One arginine stands out on this face of the anti-sigma factor antagonist from an unclassified Pseudanabaena: it projects from a helix into a cluster of aspartates on the starting design, a 93-residue minibinder.

Target sequence: MSSTIVRELKLSGIFDLNCSSSIDRAATAAIKDGIATLLINMRDVTFMDSRGLRVLVCLLRTLKPHGIGVAVCSLSPQVKVLFEITSMHRLFEIYDRSDGLALDDDAVTSIQLSAA

Starting binder: SPDSMLFFPVPEDEDGNSLLLIIDIEEEDGELEVDIDVVLMTGDDQEFFEPAEFDEDATEEAIAEGFPGLTREQARLVLRAMRAAIRQFRAAQ

This is the structural model for those sequences.
Amino acid sequence: MSSTIVRELKLSGIFDLNCSSSIDRAATAAIKDGIATLLINMRDVTFMDSRGLRVLVCLLRTLKPHGIGVAVCSLSPQVKVLFEITSMHRLFEIYDRSDGLALDDDAVTSIQLSAA
Amino acid sequence: SPDSMLFFPVPEDEDGNSLLLIIDIEEEDGELEVDIDVVLMTGDDQEFFEPAEFDEDATEEAIAEGFPGLTREQARLVLRAMRAAIRQFRAAQ
């Protein structure tokens, strides 16, 4: 049995190690709700460091056994550079924005990350 | 604290597998703590290993035990990347 549900997380602020609990709660909810794809909207993420990136990789590891895919979109210039130099395109589907994905309005959650 | 994220594109082995490594180094009480994430990539598939922690004196055997399923050559390449990351971390101090 497969799901077609795509859930969007709209993140804002600084994406660093301090975000792990918020991301873990989102992962737990995604598993509980049996979604197919978790879309991470990074439009309002103003800065990301390597430890924040590790939190994203951990998210992939957590969701993969449950058959849940992870995609990212709307990377800021700073985050885009970080993704490029770390070759994250090998791990993530990356989109310019969330438009054109089959999203339900009820499938959007906003999370304020570390103090921005 | 300085962060170190080393992506090591291991050439495909005889079976067509490659690695992506993420290495994070912290210093605690004068000792280095090295956390390594390994993703084994086979074509379009990925296998995520449980992250493992090492000290700076870790051996190839310790690496292999931390990531069951890597080949000996792959464990050796992880160790080389770890040592390079430690060198880079220390140069930034």

That arginine is the target's R54. With R51, R61, K64 and R90 it gives the site its positive charge, while L53, V57, L60, M88 and L91 supply hydrophobic surface. The binder meets this mostly helical site with its strands. All structures and binding effects described here are computed, and none has been measured. Each mutant is made from, and compared with, the best design so far, called the reference.

## Mutant 1: S18D and Q46K

With S18D and Q46K, the modelled interaction stays about the same. Binder position 18 trades a hydrogen bond to the target's R90 for packing and a salt bridge. Position 46 gives up its backbone hydrogen bond to target K64 and rests against L91. The effects may cancel or may both be small, and neither change is kept.

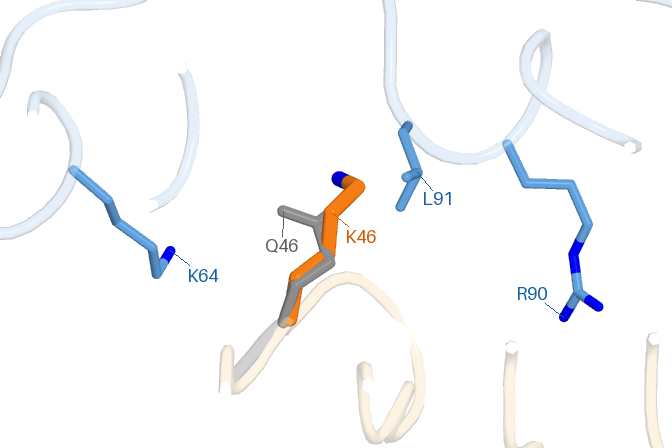
Q46K, with the old side chain in gray, the new one in orange and target residues K64, R90 and L91 in blue. The close-ups each come from a single predicted structure, whose polar contacts are dashed; the text follows the consensus of the predictions, so the two can differ.

## Mutant 2: D24T

D24T leaves the modelled interaction essentially unchanged. The aspartate forms salt bridges with the target's R51 and R54, whereas threonine only grazes R54. Those bridges seem to add little net benefit, as is common where water competes for charged groups. The reference stands.

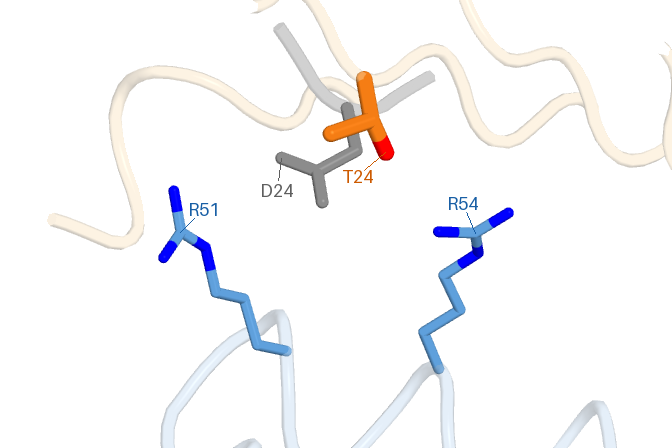
D24T beside target residues R51 and R54.

## Mutant 3: D3N and Q46H

Pairing D3N with Q46H makes no real difference to the modelled interaction. Binder residue 3 loses its packing and salt bridge with target R51. H46 keeps the backbone hydrogen bond to target K64, adds another hydrogen bond to it, and lies against K64 and L91. Elsewhere, binder D37 pairs with target R61 and binder F48 leaves target V57. Gains plausibly offset losses, and the pair is dropped.

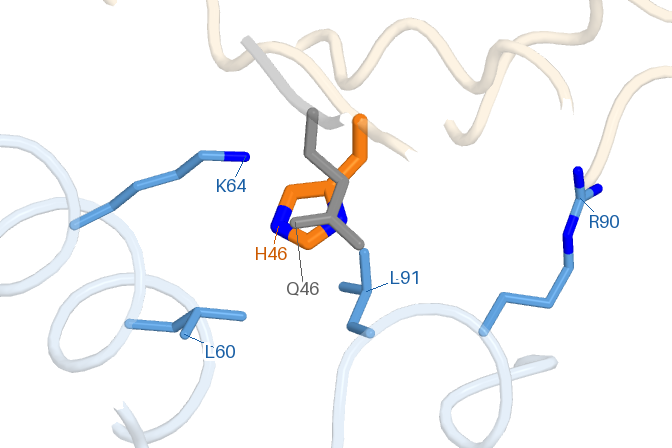
Q46H among target residues L60, K64, R90 and L91.

## Mutant 4: D37P and M41W

After D37P and M41W, the modelled interaction is far weaker. In the reference, D37 makes a salt bridge with target R54 and M41 leans on target R90, but the mutant cannot be placed reliably. Proline removes a charge and a backbone NH, which could disrupt the strand, and tryptophan may be too bulky. Either could be responsible, and both are discarded.

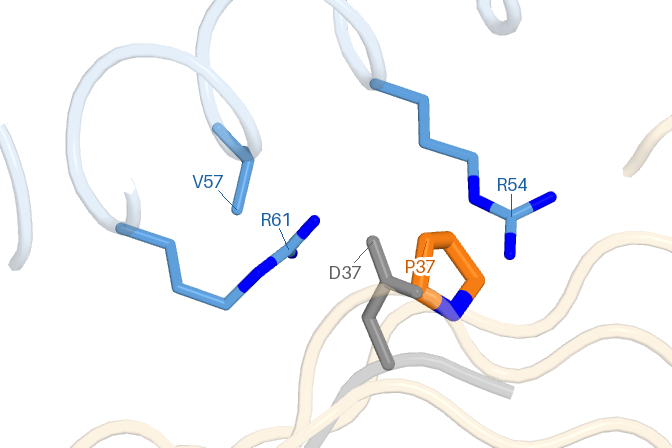
D37P, with the mutant laid onto the earlier design's pose, near target residues R54, V57 and R61.

## Mutant 5: D3F and L20E

D3F and L20E together weaken the modelled interaction greatly. F3 finds no lasting contact to replace the salt bridge to target R51. E20 pairs with target R90 but abandons M88 and L91, which the leucine covered. Since losing D3 is tolerated in mutant 3, the likelier cause is a charge replacing hydrophobic packing at position 20, though the changes are not separated. Neither is retained.

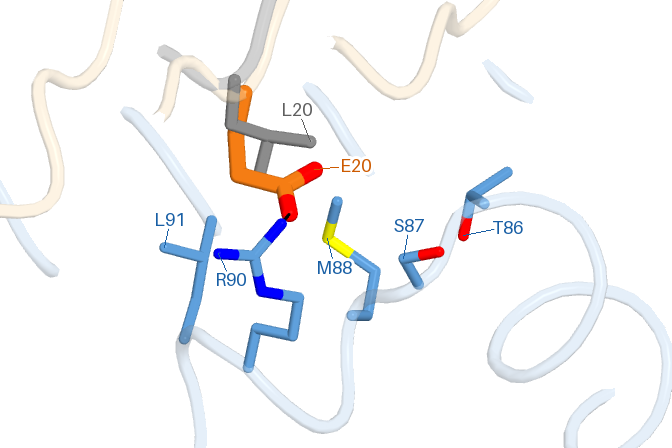
L20E with target residues T86, S87, M88, R90 and L91.

## Mutant 6: M5H and D45S

Combining M5H with D45S gives a weaker modelled interaction. The methionine lies against the target's S50 and L53, while histidine makes only a backbone hydrogen bond to S50. S45 loses the salt bridge to target K64, and a new one between binder D37 and target R61 apparently does not compensate. The cost could come from either position, so the starting design remains the reference with the cause unresolved.

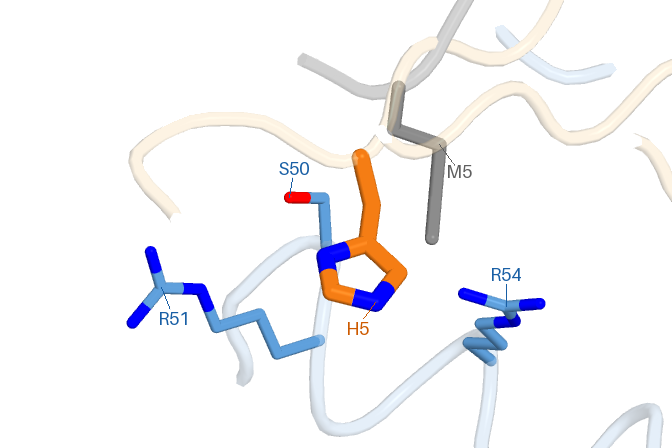
M5H, with the old binder laid onto the new pose, near target residues S50, R51 and R54.

## Mutant 7: L20F and D35E

With L20F and D35E, the modelled interaction gets stronger. F20 keeps the leucine's contacts with target M88 and L91 and extends to T86 and S87. E35 engages target R54 much as the aspartate did. Binder P9 also meets target R90 and binder Q46 hydrogen-bonds to the backbone of target L91, while binder F48 leaves target V57. Broader coverage by the aromatic ring is an attractive explanation, but this mutant alone cannot assign the credit. Both changes enter the reference.

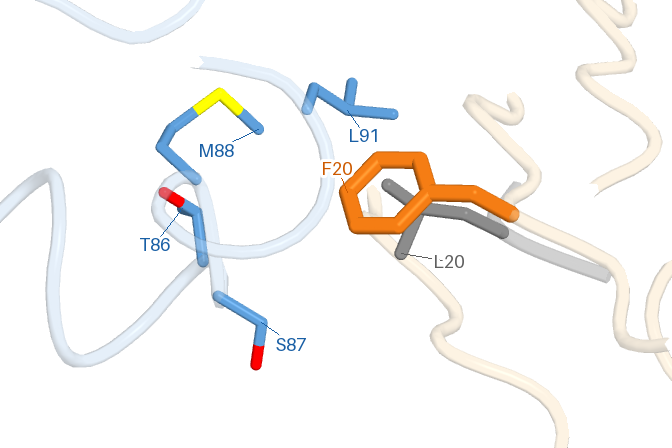
L20F against target residues T86, S87, M88 and L91.

## Mutant 8: D24A and M41K

D24A and M41K strengthen the modelled interaction, and both are carried forward. The local contacts do not explain it: A24 loses the salt bridges to target R51 and R54, and K41 only brushes R90 and L91, where methionine sat against R90.

The interface may instead settle differently. Binder F20 gains contact with target R90 as P9 loses it. Binder Q46 gains a backbone hydrogen bond to target K64 and loses one to the backbone of R90, and binder E35 keeps its salt bridge to target R54 without the packing.

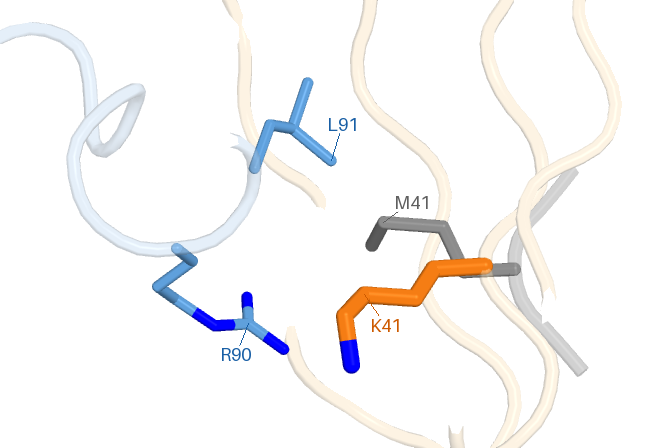
M41K near target residues R90 and L91.

## Mutant 9: P11V

P11V makes the modelled interaction stronger and joins the reference. Neither proline nor valine holds a contact with the target, so the effect looks indirect. In the binder's first strand, M5 withdraws from target S50, R51 and R54, while L6 settles against S50 and R51 and S4 hydrogen-bonds to R51. Removing proline's backbone constraint may let that strand present different side chains.

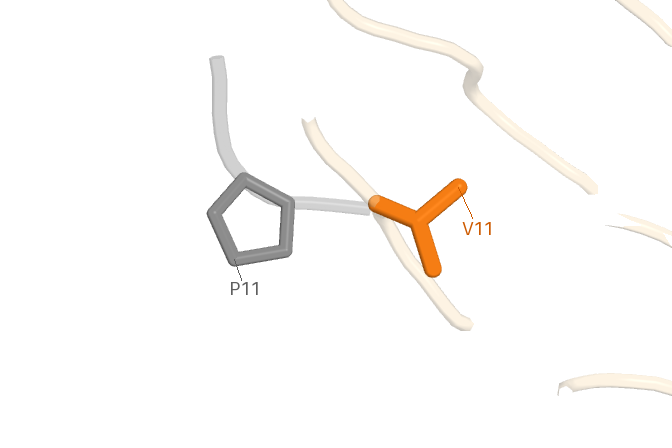
P11V, with no target residue close enough to be drawn.

## Mutant 10: L6A

On making L6A, the modelled interaction becomes much weaker. Leucine spans the target's S50, R51 and R54, but alanine scarcely reaches S50. Farther off, binder F20 loses target S87, and binder Q46 loses its hydrogen bond to the backbone of target L91. Arginine stems offer nonpolar surface, and a methyl group is probably too short to use it. L6 stays.

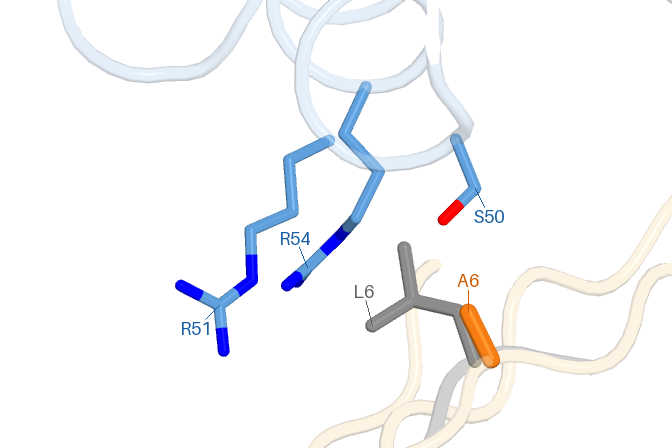
L6A facing target residues S50, R51 and R54.

## Mutant 11: F8Y and E12D

F8Y with E12D leaves the modelled interaction about level. In the reference, F8 rests on the target's S50, L53 and T86. Tyrosine covers L53, T86 and M88 and hydrogen-bonds to the backbone of S50 and R54. Meanwhile the shorter D12 loses the glutamate's salt bridge to target R90. The new hydrogen bonds may merely repay the cost of taking a hydroxyl out of water. Neither change is adopted.

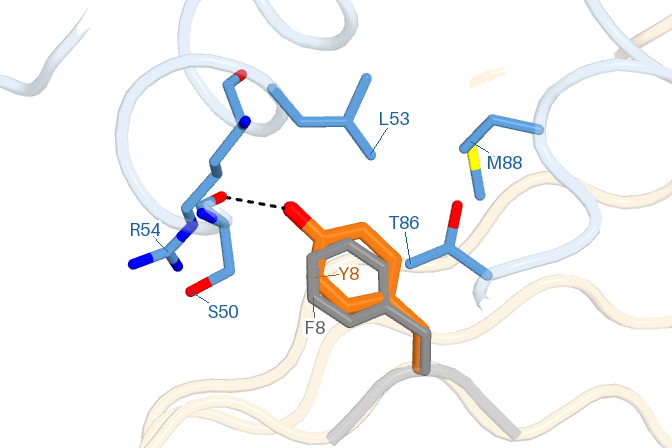
F8Y among target residues S50, L53, R54, T86 and M88.

## Mutant 12: E12R

Under the charge reversal E12R, the modelled interaction holds steady. The salt bridge gives way to a positive charge near target R90, and binder F8 loses target L53. The contacts would suggest a penalty, so its absence implies that the charge at position 12 matters little. The reference keeps E12.

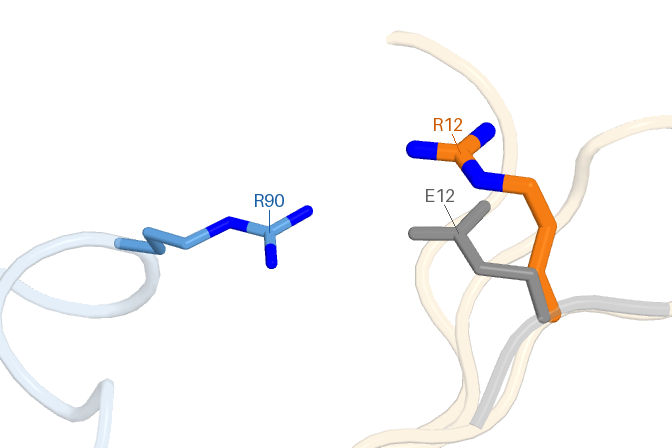
E12R next to target residue R90.

## Mutant 13: D45E

D45E has no appreciable effect on the modelled interaction and is not kept. The longer acid fails to maintain the salt bridge to target K64, and binder L6 slips off target S50. That bridge appears dispensable, which hints that M5H is the costlier change in mutant 6, although the background differs.

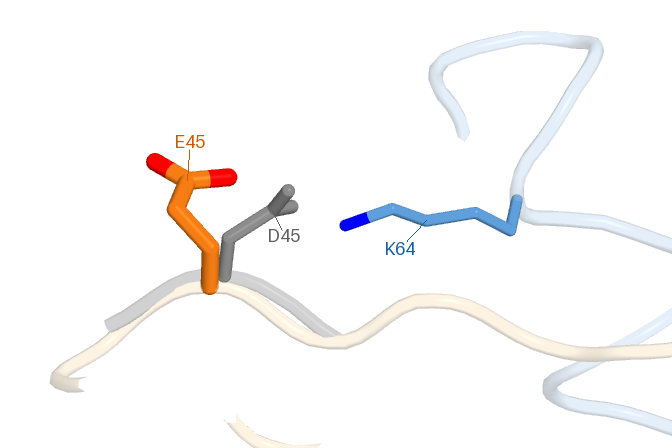
D45E near target residue K64.

## Mutant 14: L6S

L6S weakens the modelled interaction sharply. Serine makes only glancing contact with the target's S50 and R54, and none with R51. Alanine and serine differ in polarity yet fare alike, which points to the loss of leucine's nonpolar bulk. The leucine is retained.

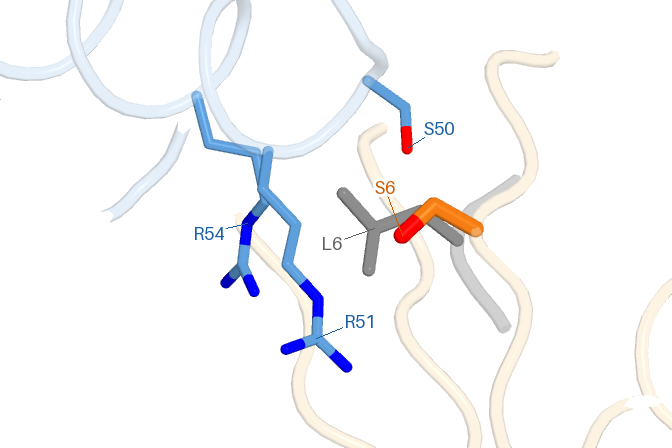
L6S facing target residues S50, R51 and R54.

## Mutant 15: E35D and P68E

With E35D and P68E, the modelled interaction is much as before. Shortening binder residue 35 reduces its salt bridge with target R54 to a marginal touch, and position 68 has no stable target contact in either form. Neither change seems consequential, unless they cancel, and the reference is unaltered.

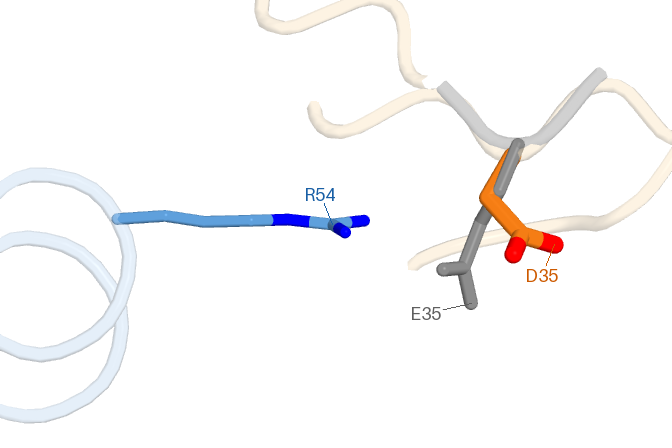
E35D, from the paired mutant, beside target residue R54.

## Mutant 16: E35D

E35D alone leaves the modelled interaction about where it was, again despite losing the salt bridge to target R54. Because this restores the starting residue at no evident cost, L20F probably accounts for the gain in mutant 7. E35 remains in the reference.

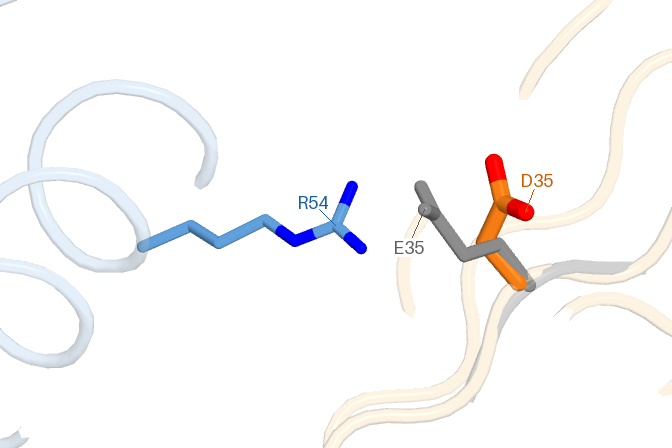
E35D beside target residue R54.

## Mutant 17: V39W

V39W yields a far weaker modelled interaction and is rejected. Valine touches target L91, and tryptophan reaches V57 and L60 as well. However, binder Q46 loses its hydrogen bonds to target K64 and L91, and binder E50 loses its salt bridge to target R61, which pairs with binder D37 instead. The large ring probably wedges the neighbouring surfaces apart.

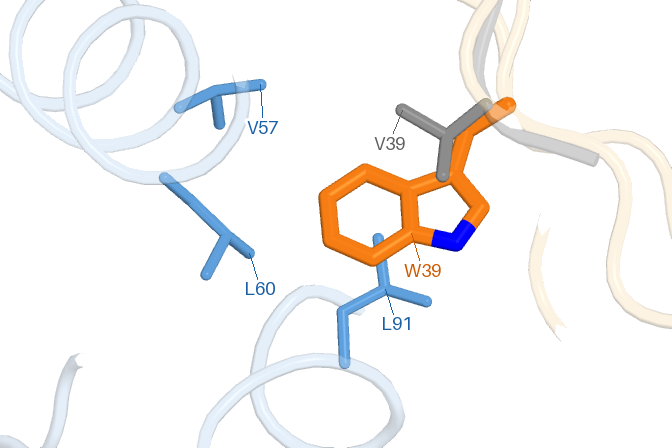
V39W against target residues V57, L60 and L91.

## What this target wants

The best design is mutant 9, which carries P11V, L20F, D24A, D35E and M41K. Its modelled interaction is far stronger than that of the starting design, and its interface is predicted with confidence.

Final binder: SPDSMLFFPVVEDEDGNSLFLIIAIEEEDGELEVEIDVVLKTGDDQEFFEPAEFDEDATEEAIAEGFPGLTREQARLVLRAMRAAIRQFRAAQ

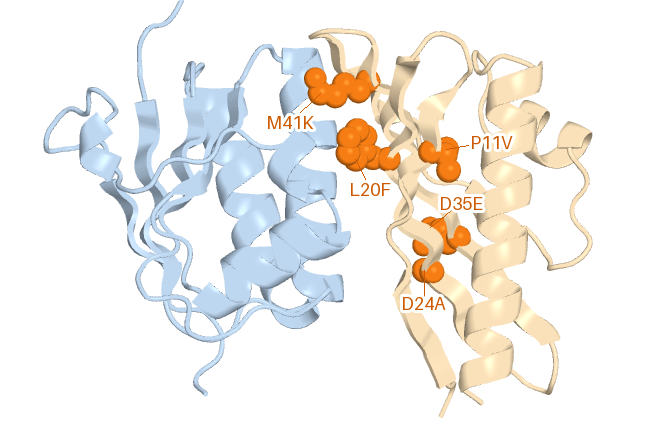
The whole final complex, with the target in pale blue, the binder in pale orange and side chains that differ from the start as orange spheres.

For all the site's positive charge, the predictions mainly favor well-fitted hydrophobic side chains. They favor leucine at binder position 6, across target S50, R51 and R54, and phenylalanine at 20, over target S87, M88, R90 and L91. Position 39 suits a compact valine against target L91, and position 8 accepts phenylalanine or tyrosine near target L53 and T86. Valine is preferred to proline at 11, apparently for how the first strand then lies. Binder I22, against target R54 and V57, and binder F48, against target L60, R61 and K64, extend the packing but are untested.

Binder acids at 12, 35, 37, 45 and 50 complement the target's basic residues, yet the salt bridges from 12, 35 and 45 can each go with little predicted cost, and position 24 needs no acid. The predictions argue against small residues at 6 and tryptophan at 39. Less certainly, because the changes come in pairs, they also disfavor an acid at 20, histidine at 5, and proline at 37 combined with tryptophan at 41.